# Editing a Nanobody Against a DUF2190 Family Protein

The target, a DUF2190 family protein: MKNFIANGETINITAAAAIASGQGVLVGSIFGVAEGAAATGDTAVIRLVGVFSLPKAPSQAWTVGQTIYWDAANSRTTNVLTGNTRIGIATQAVAGGAGDTTGIVRLNGGAT

The starting nanobody, numbered sequentially along its chain: EVQLVESGGGLVQAGGSLRLSCVASGITVEDYDLAWYRQPPGNERDWVATIFLAYTMYADSVKGRFTVSRDNAKNTLYLQMNSLEPEDTATYYCWDNTNKIWGQGTLVTVSS

A model of the two together, with the target as the first chain:
Amino acid sequence: MKNFIANGETINITAAAAIASGQGVLVGSIFGVAEGAAATGDTAVIRLVGVFSLPKAPSQAWTVGQTIYWDAANSRTTNVLTGNTRIGIATQAVAGGAGDTTGIVRLNGGAT
Amino acid sequence: EVQLVESGGGLVQAGGSLRLSCVASGITVEDYDLAWYRQPPGNERDWVATIFLAYTMYADSVKGRFTVSRDNAKNTLYLQMNSLEPEDTATYYCWDNTNKIWGQGTLVTVSS
Repeated sequence: MKNFIANGETINITAAAAIASGQGVLVGSIFGVAEGAAATGDTAVIRLVGVFSLPKAPSQAWTVGQTIYWDAANSRTTNVLTGNTRIGIATQAVAGGAGDTTGIVRLNGGAT
Repeated sequence: EVQLVESGGGLVQAGGSLRLSCVASGITVEDYDLAWYRQPPGNERDWVATIFLAYTMYADSVKGRFTVSRDNAKNTLYLQMNSLEPEDTATYYCWDNTNKIWGQGTLVTVSS
């Protein structure tokens, strides 16, 4: 196979702003989790597939298998479609308490 | 074993400031999903703030007045509380959301 380049589980991007390790990063329609920190202008490696703990909108209940989106304006995951980018599914239920501020998401690895 | 020990509570006048500390053992504060909760007298525990990776989130009632932070070298979580009001009177607890462990609590009393 002469057109194979990589398995596509990670990609390299140029950091538009400083990126912390474990940070969710949206580039156009591609969402990934940074494997390490990167300064502005440096190359960052983001992981496009996997199961991650990510910040979550407070006071929002999740069910297993629910479609999850990235809210770039607030830098957190949400179950609300409008204005947000689809990134995967919830793998664990979350009660909708005010302090339920993280959730477990399997990233779909695709542009959506 | 995971242990969380809060300190820094006390009596303070309205408008004053306090900094609470939560010293962790058995975990690293850098890597874990950690939060502050508070329990007003005769009431249930309420979420105050979360720190997870590079992300911080605050309850609406404390936003702009309270700041959560950590010192990785001292393995300590902090809550800086400014512009304190009598309604902030509560026992404040450190919470490890990863291991589901509570600290012992530290009492904050805000007098008018």

All structures and binding effects described here were predicted by computation, and none was measured.

## Step 1: T50V + L53H + Y55E

According to the model, T50V + L53H + Y55E likely diminished binding greatly relative to the starting design, which served as the baseline. In the binder's CDR2 loop, T50 had hydrogen-bonded to target T101, L53 had touched target G22, and Y55 had nestled among target Q23, P55, W70 and S75. Valine removed a bonding hydroxyl and glutamate replaced a ring with a charge, but the variant could not be placed reliably and no single swap could be blamed.

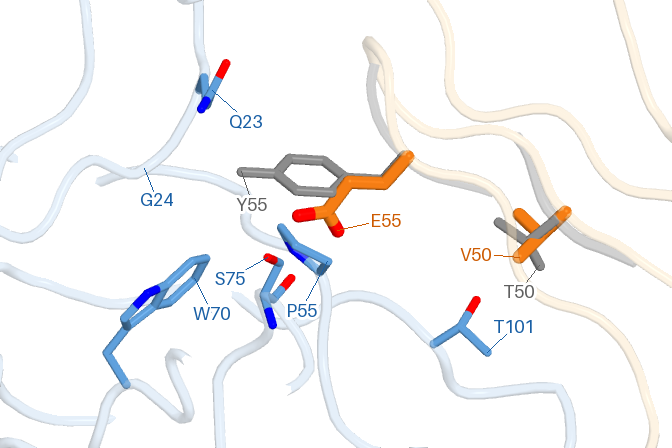
Y55E and T50V overlaid on the baseline pose, with old side chains gray, new ones orange, and target residues, including Q23, W70 and T101, blue. Each close-up shows one of several predicted models, with close polar atoms joined by dashes; a bond that most other predictions lack is treated as absent in the text.

## Step 2: D33Y + T50S + F52L

Edited by D33Y + T50S + F52L, the binder was predicted to bind far less strongly. Its D33, in CDR1, had hydrogen-bonded to target T102, while F52, in CDR2, had covered target strand residues S53, L54, P55 and T102. No convincing complex emerged, perhaps because tyrosine was too bulky or leucine could not match phenylalanine's flat face.

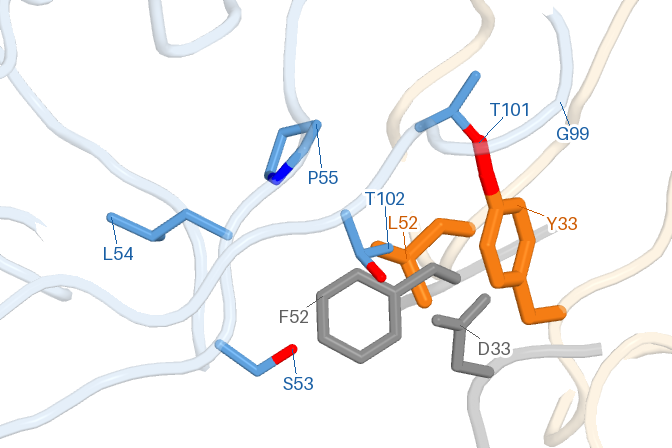
F52L and D33Y beside target S53, L54, P55 and T102.

## Step 3: D33H + F52N + M57S

D33H + F52N + M57S registered as a large predicted regression from the baseline. Binder M57, also in CDR2, had rested against target P55, P58 and T101. Making both it and F52 smaller and polar plausibly stripped hydrophobic cover from target P55, although the binding geometry was uncertain and D33H may have contributed.

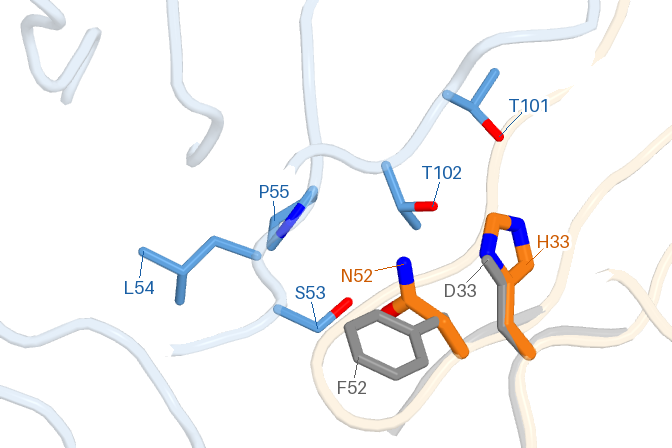
F52N and D33H overlaid on the baseline pose near target P55, T101 and T102.

## Step 4: Y55H

Swapped into the baseline, Y55H severely impaired modelled binding. Besides its packing contacts, the tyrosine had made a hydrogen bond to the backbone of target G24. Histidine, shorter and more polar, probably could not reproduce that fit, and the binder had no well-defined position on the target.

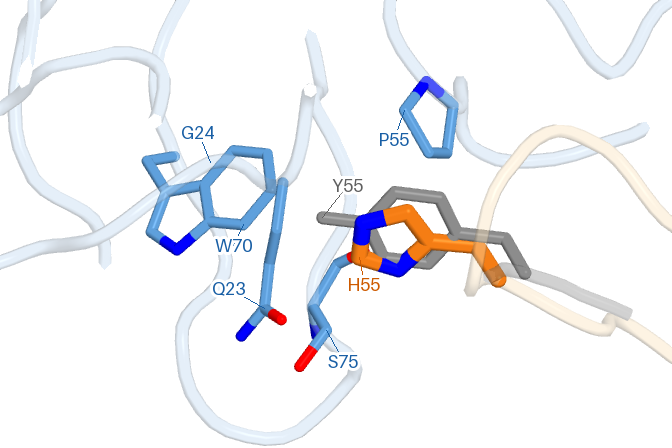
Y55H among target Q23, G24, P55, W70 and S75.

## Step 5: D33E + A54E + N97V

The change was D33E + A54E + N97V, and the predicted hold on the target became much looser. Binder A54 in CDR2 and N97 in CDR3 had only grazed target A20 and T102, respectively. Disturbing the hydrogen bond from binder D33 was one possible cause and adding negative charge another, but no dependable structure distinguished them.

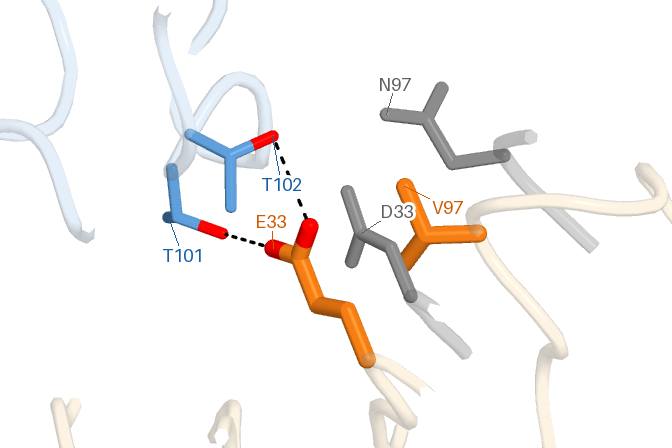
D33E and N97V beside target T101 and T102.

## Step 6: Y55T

For the Y55T variant, predicted affinity fell far below the baseline. Threonine retained a hydroxyl but was presumably too short to reach target Q23 and W70 as tyrosine had. With the rest of the loop unchanged, the model could not settle on a bound arrangement.

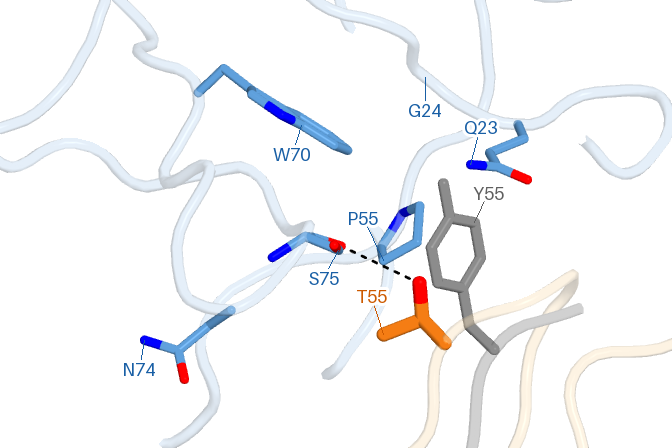
Y55T near target Q23, P55, W70, N74 and S75.

## Step 7: D33R + T50V + F52L

The model indicated that D33R + T50V + F52L likely weakened binding sharply. The swaps reversed the charge facing target T102, deleted the hydroxyl bonded to target T101 and removed a ring beside target P55. Any of these could have explained why the complex became uncertain.

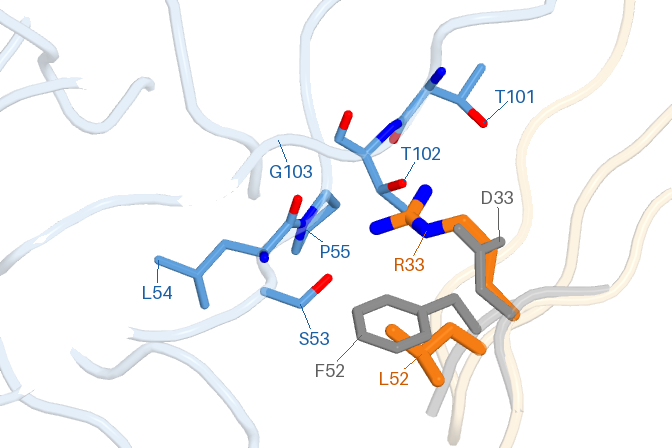
F52L and D33R overlaid on the baseline pose near target P55, T101 and T102.

## Step 8: F52L + L53G + M57F

With F52L + L53G + M57F, the binder was expected to bind much less strongly. Binder positions 52 and 57, which had both met target P55, stayed hydrophobic, yet no reliable placement was found. Shape may have mattered as much as hydrophobicity, or glycine may have made the loop too flexible.

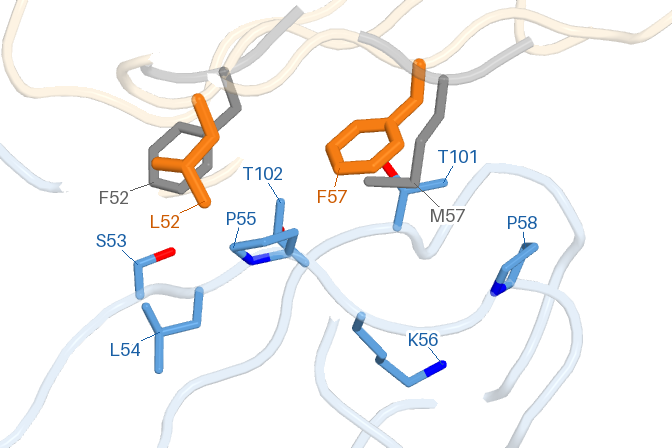
F52L and M57F around target P55, P58, T101 and T102.

## Step 9: L53S

L53S was a computed regression from the baseline. Serine exchanged leucine's contact with target G22 for a hydrogen bond to the backbone of target S21, while binder M57 lost touch with target P58. The new bond apparently did not repay the lost packing.

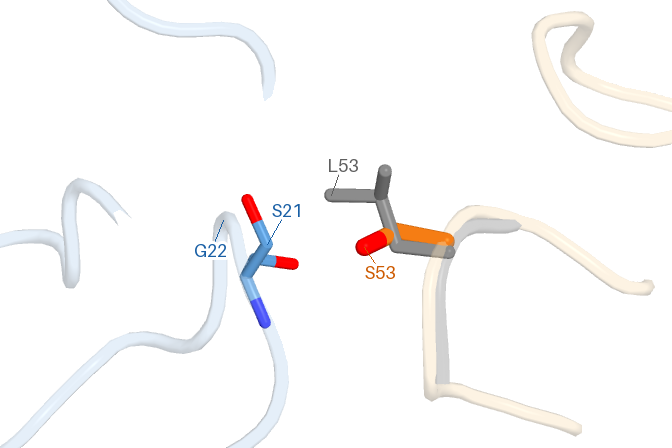
L53S beside target S21 and G22.

## Step 10: F52L + Y55W + N97V

Introduced together, F52L + Y55W + N97V badly impaired predicted binding. Tryptophan may have been too large for the tyrosine's place by target Q23 and W70. However, both other swaps altered residues near target T102, and without a trustworthy complex the cause remained open.

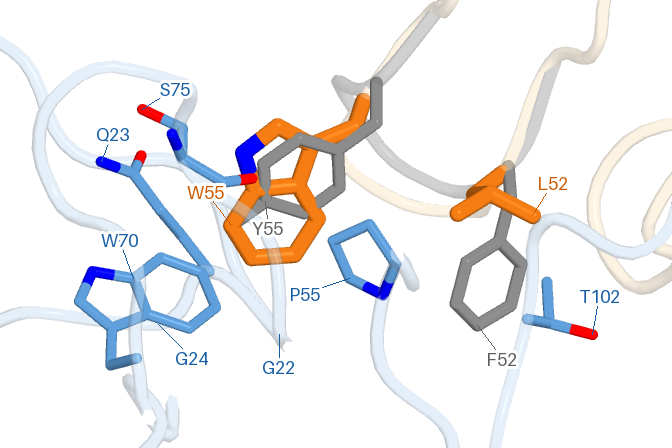
Y55W and F52L near target Q23, P55, W70 and T102.

## Step 11: D33E

The lone swap D33E left the modelled grip on the target far looser. Glutamate kept the charge and added just a methylene group, yet the binder could no longer be positioned with confidence. This suggested that the site beside target T102 was sensitive to side-chain length, and that D33E alone could have accounted for step 5.

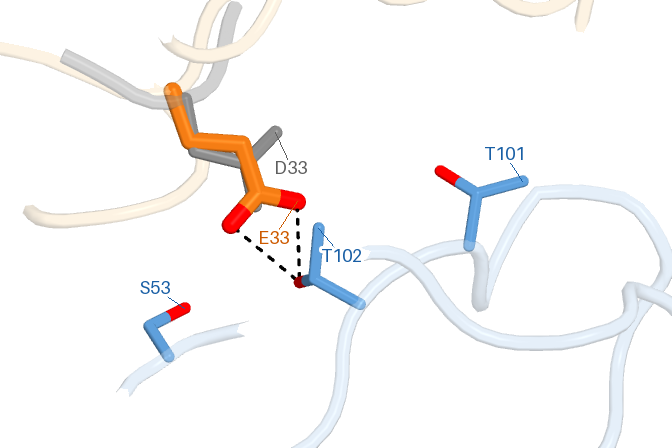
D33E beside target S53, T101 and T102.

## Step 12: L53S + A54Y + Y55T

For L53S + A54Y + Y55T, predicted affinity rose greatly, and this variant became the baseline. Binder Y54 took over the former tyrosine's contacts with target Q23, P55, W70 and S75, along with its bond to the G24 backbone. Binder T55 lay against target P55 and hydrogen-bonded to the backbone of target N74, while binder S53 only brushed target A20 and S21.

Elsewhere, binder M57 gained target K56 and R76, F52 exchanged target S53 and L54 for T101, and D33 lost its bond to target T102. L53S and Y55T had each been harmful alone, so the gain appeared to depend on context, plausibly with a larger residue at position 54 complementing a smaller one at 55.

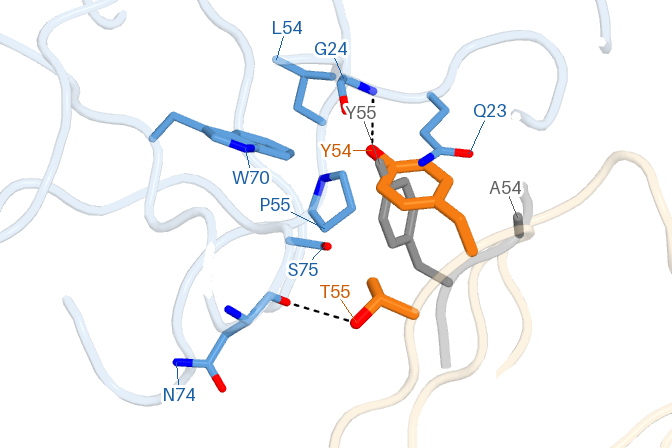
Y55T and A54Y among target Q23, P55, W70, N74 and S75.

## Step 13: T50S + F52G + S53T

Judging by the model, T50S + F52G + S53T likely reduced binding far below the new baseline. Glycine erased the ring that had met target P55 and T101, and serine removed a methyl group beside target T101. Lost packing was a reasonable explanation, though the swaps were not separated and the variant's contacts were unresolved.

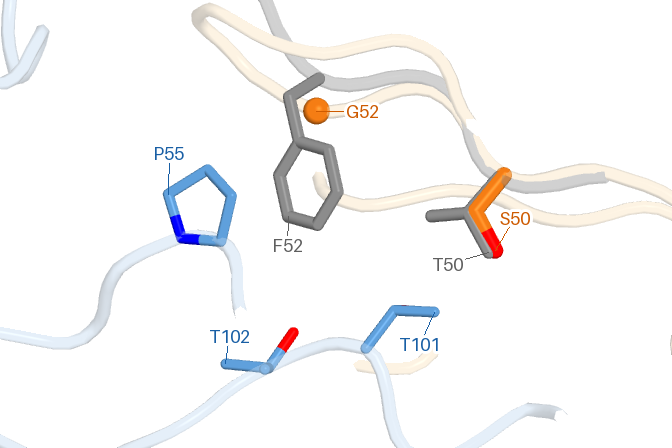
F52G and T50S overlaid on the baseline pose near target P55, T101 and T102.

## Step 14: F52Y + Y54D + N97R

Once edited by F52Y + Y54D + N97R, the binder was predicted to bind far more weakly. Aspartate put a short, charged group where a ring had met target P55 and W70, and burying such a charge is usually costly. The other swaps added bulk near target T101 and T102, which may also have prevented a clear fit.

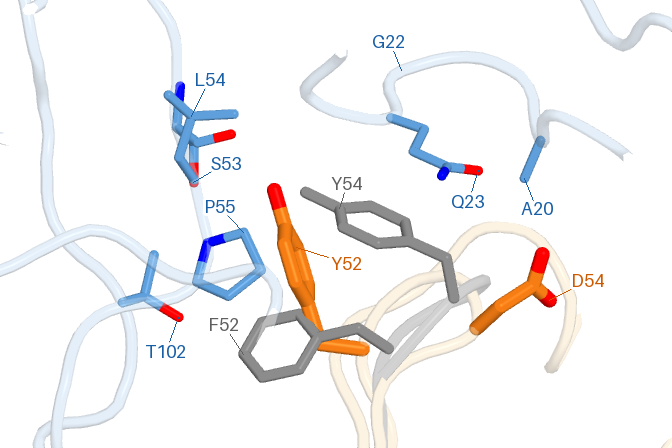
Y54D and F52Y overlaid on the baseline pose near target Q23, P55 and T102.

## Step 15: T50Q + F52L + Y54N

T50Q + F52L + Y54N marked a steep predicted decline from the baseline. The rings beside target P55 were gone, and a longer side chain replaced the threonine bonded to target T101. No credible pose was obtained even though no charge had been added, which pointed tentatively to shape or polarity.

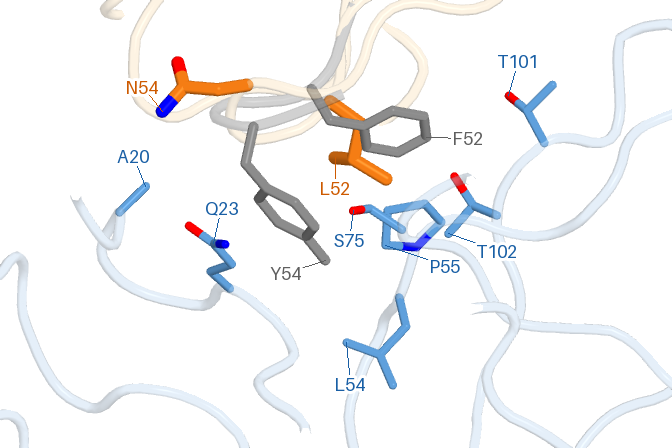
Y54N and F52L overlaid on the baseline pose near target Q23, P55 and T101.

## Step 16: T50R + Y54L + T55D

Placed in the baseline, T50R + Y54L + T55D greatly impaired computed binding. Arginine may have crowded target T101, and aspartate may have been ill-suited to the nonpolar ring of target P55. With those changes alongside it and the complex in doubt, leucine at binder position 54 could not be judged separately.

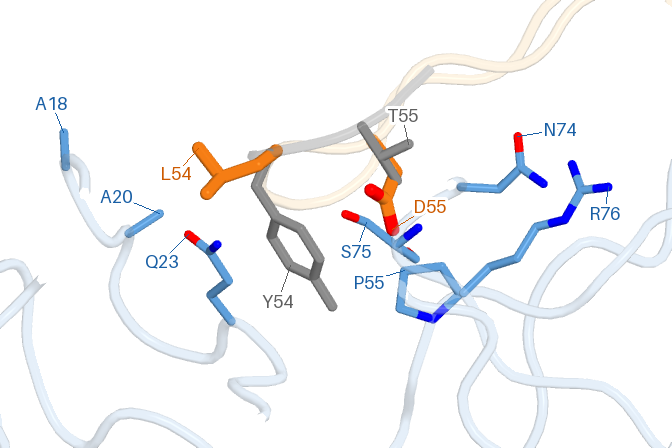
Y54L and T55D overlaid on the baseline pose near target Q23, P55, N74 and S75.

## Step 17: T55L

The swap was T55L, and the expected hold on the target loosened. Leucine still touched target P55 but lost the bond to the N74 backbone. Binder Y54 also lost target G24 and W70, and M57 lost target K56. New contacts from binder F52 to target T102 and from Y54 to target A20 apparently did not compensate, suggesting that threonine's small size or hydroxyl helped seat the loop.

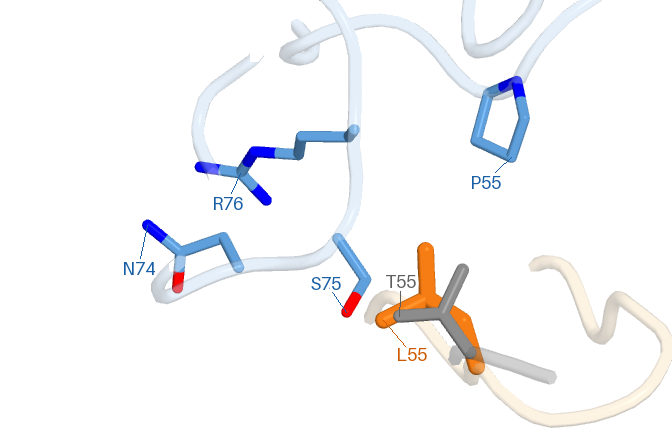
T55L beside target P55, N74, S75 and R76.

## Step 18: Y54I

With Y54I, computed affinity rose above the baseline, and the swap was carried forward. Isoleucine kept only target Q23 from the tyrosine's partners. However, binder D33 regained its bond to target T102, and F52 recovered target S53 and L54 while leaving T101. Binder T55 moved its hydrogen bond from the backbone of target N74 to that of S75, and M57 lost target K56.

The contacts at position 54 alone did not explain the gain. The smaller hydrophobic residue may have let the rest of the binder settle more favorably against the target's strands.

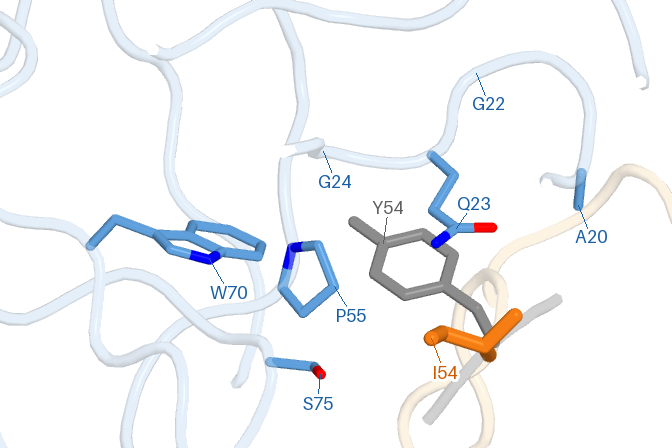
Y54I near target Q23, G24, P55, W70 and S75.

## Step 19: T55Y

By the model's account, T55Y likely diminished binding greatly, so the baseline stood. Restoring the original tyrosine removed the threonine bonded to the backbone of target S75 and left the binding mode undetermined. With isoleucine now next door, the loop may no longer have had room for the ring.

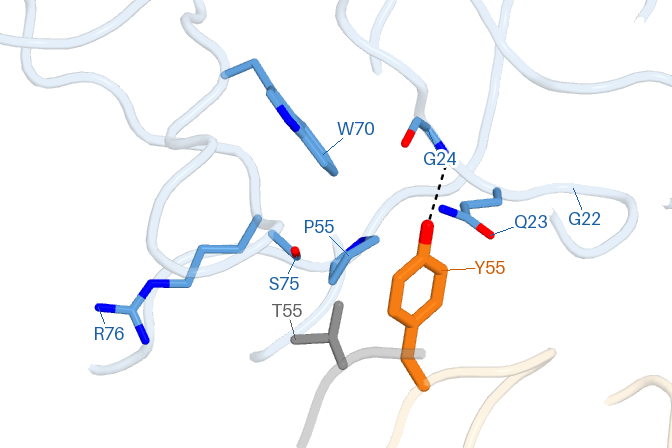
T55Y among target Q23, P55, W70, S75 and R76.

## The resulting design

The best design came from step 18. It carried L53S + A54I + Y55T relative to the start and was predicted to bind far better, with a confidently modelled interface.

Its sequence: EVQLVESGGGLVQAGGSLRLSCVASGITVEDYDLAWYRQPPGNERDWVATIFSITTMYADSVKGRFTVSRDNAKNTLYLQMNSLEPEDTATYYCWDNTNKIWGQGTLVTVSS

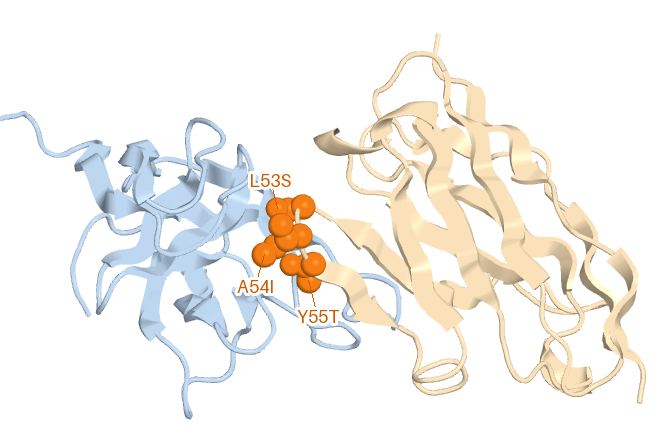
The whole final complex, with the target pale blue, the binder pale orange and side chains that differ from the start as orange spheres.

## What this target wants from a binder

The predictions favored hydrophobic cover around target P55, bordered by short hydrogen-bonding side chains. Binder F52 supplied an aromatic face for target S53, L54, P55 and T102, and flexible M57 spanned target P55, P58 and T101. Framework W47, never varied, met target P58, A98, G99 and T101. Binder T50 bonded to target T101, while D33 and N97 bonded to target T102. Among these binder residues, only D33 was swapped alone, so the case for keeping the others was less direct.

Within CDR2, the favored pairing was a medium-sized hydrophobic residue at 54, isoleucine against target Q23, with a small hydroxyl-bearing residue at 55, threonine against target P55 and the S75 backbone. Serine at binder position 53 accompanied this pairing but was never shown to help by itself.

The predictions argued against lengthening binder D33, shrinking position 55 without changing its neighbors, or enlarging it once position 54 was bulky. Every combination that replaced F52 or T50, or put an acidic residue at 54 or 55, also fared poorly. Above all, they favored choosing binder positions 54 and 55 together.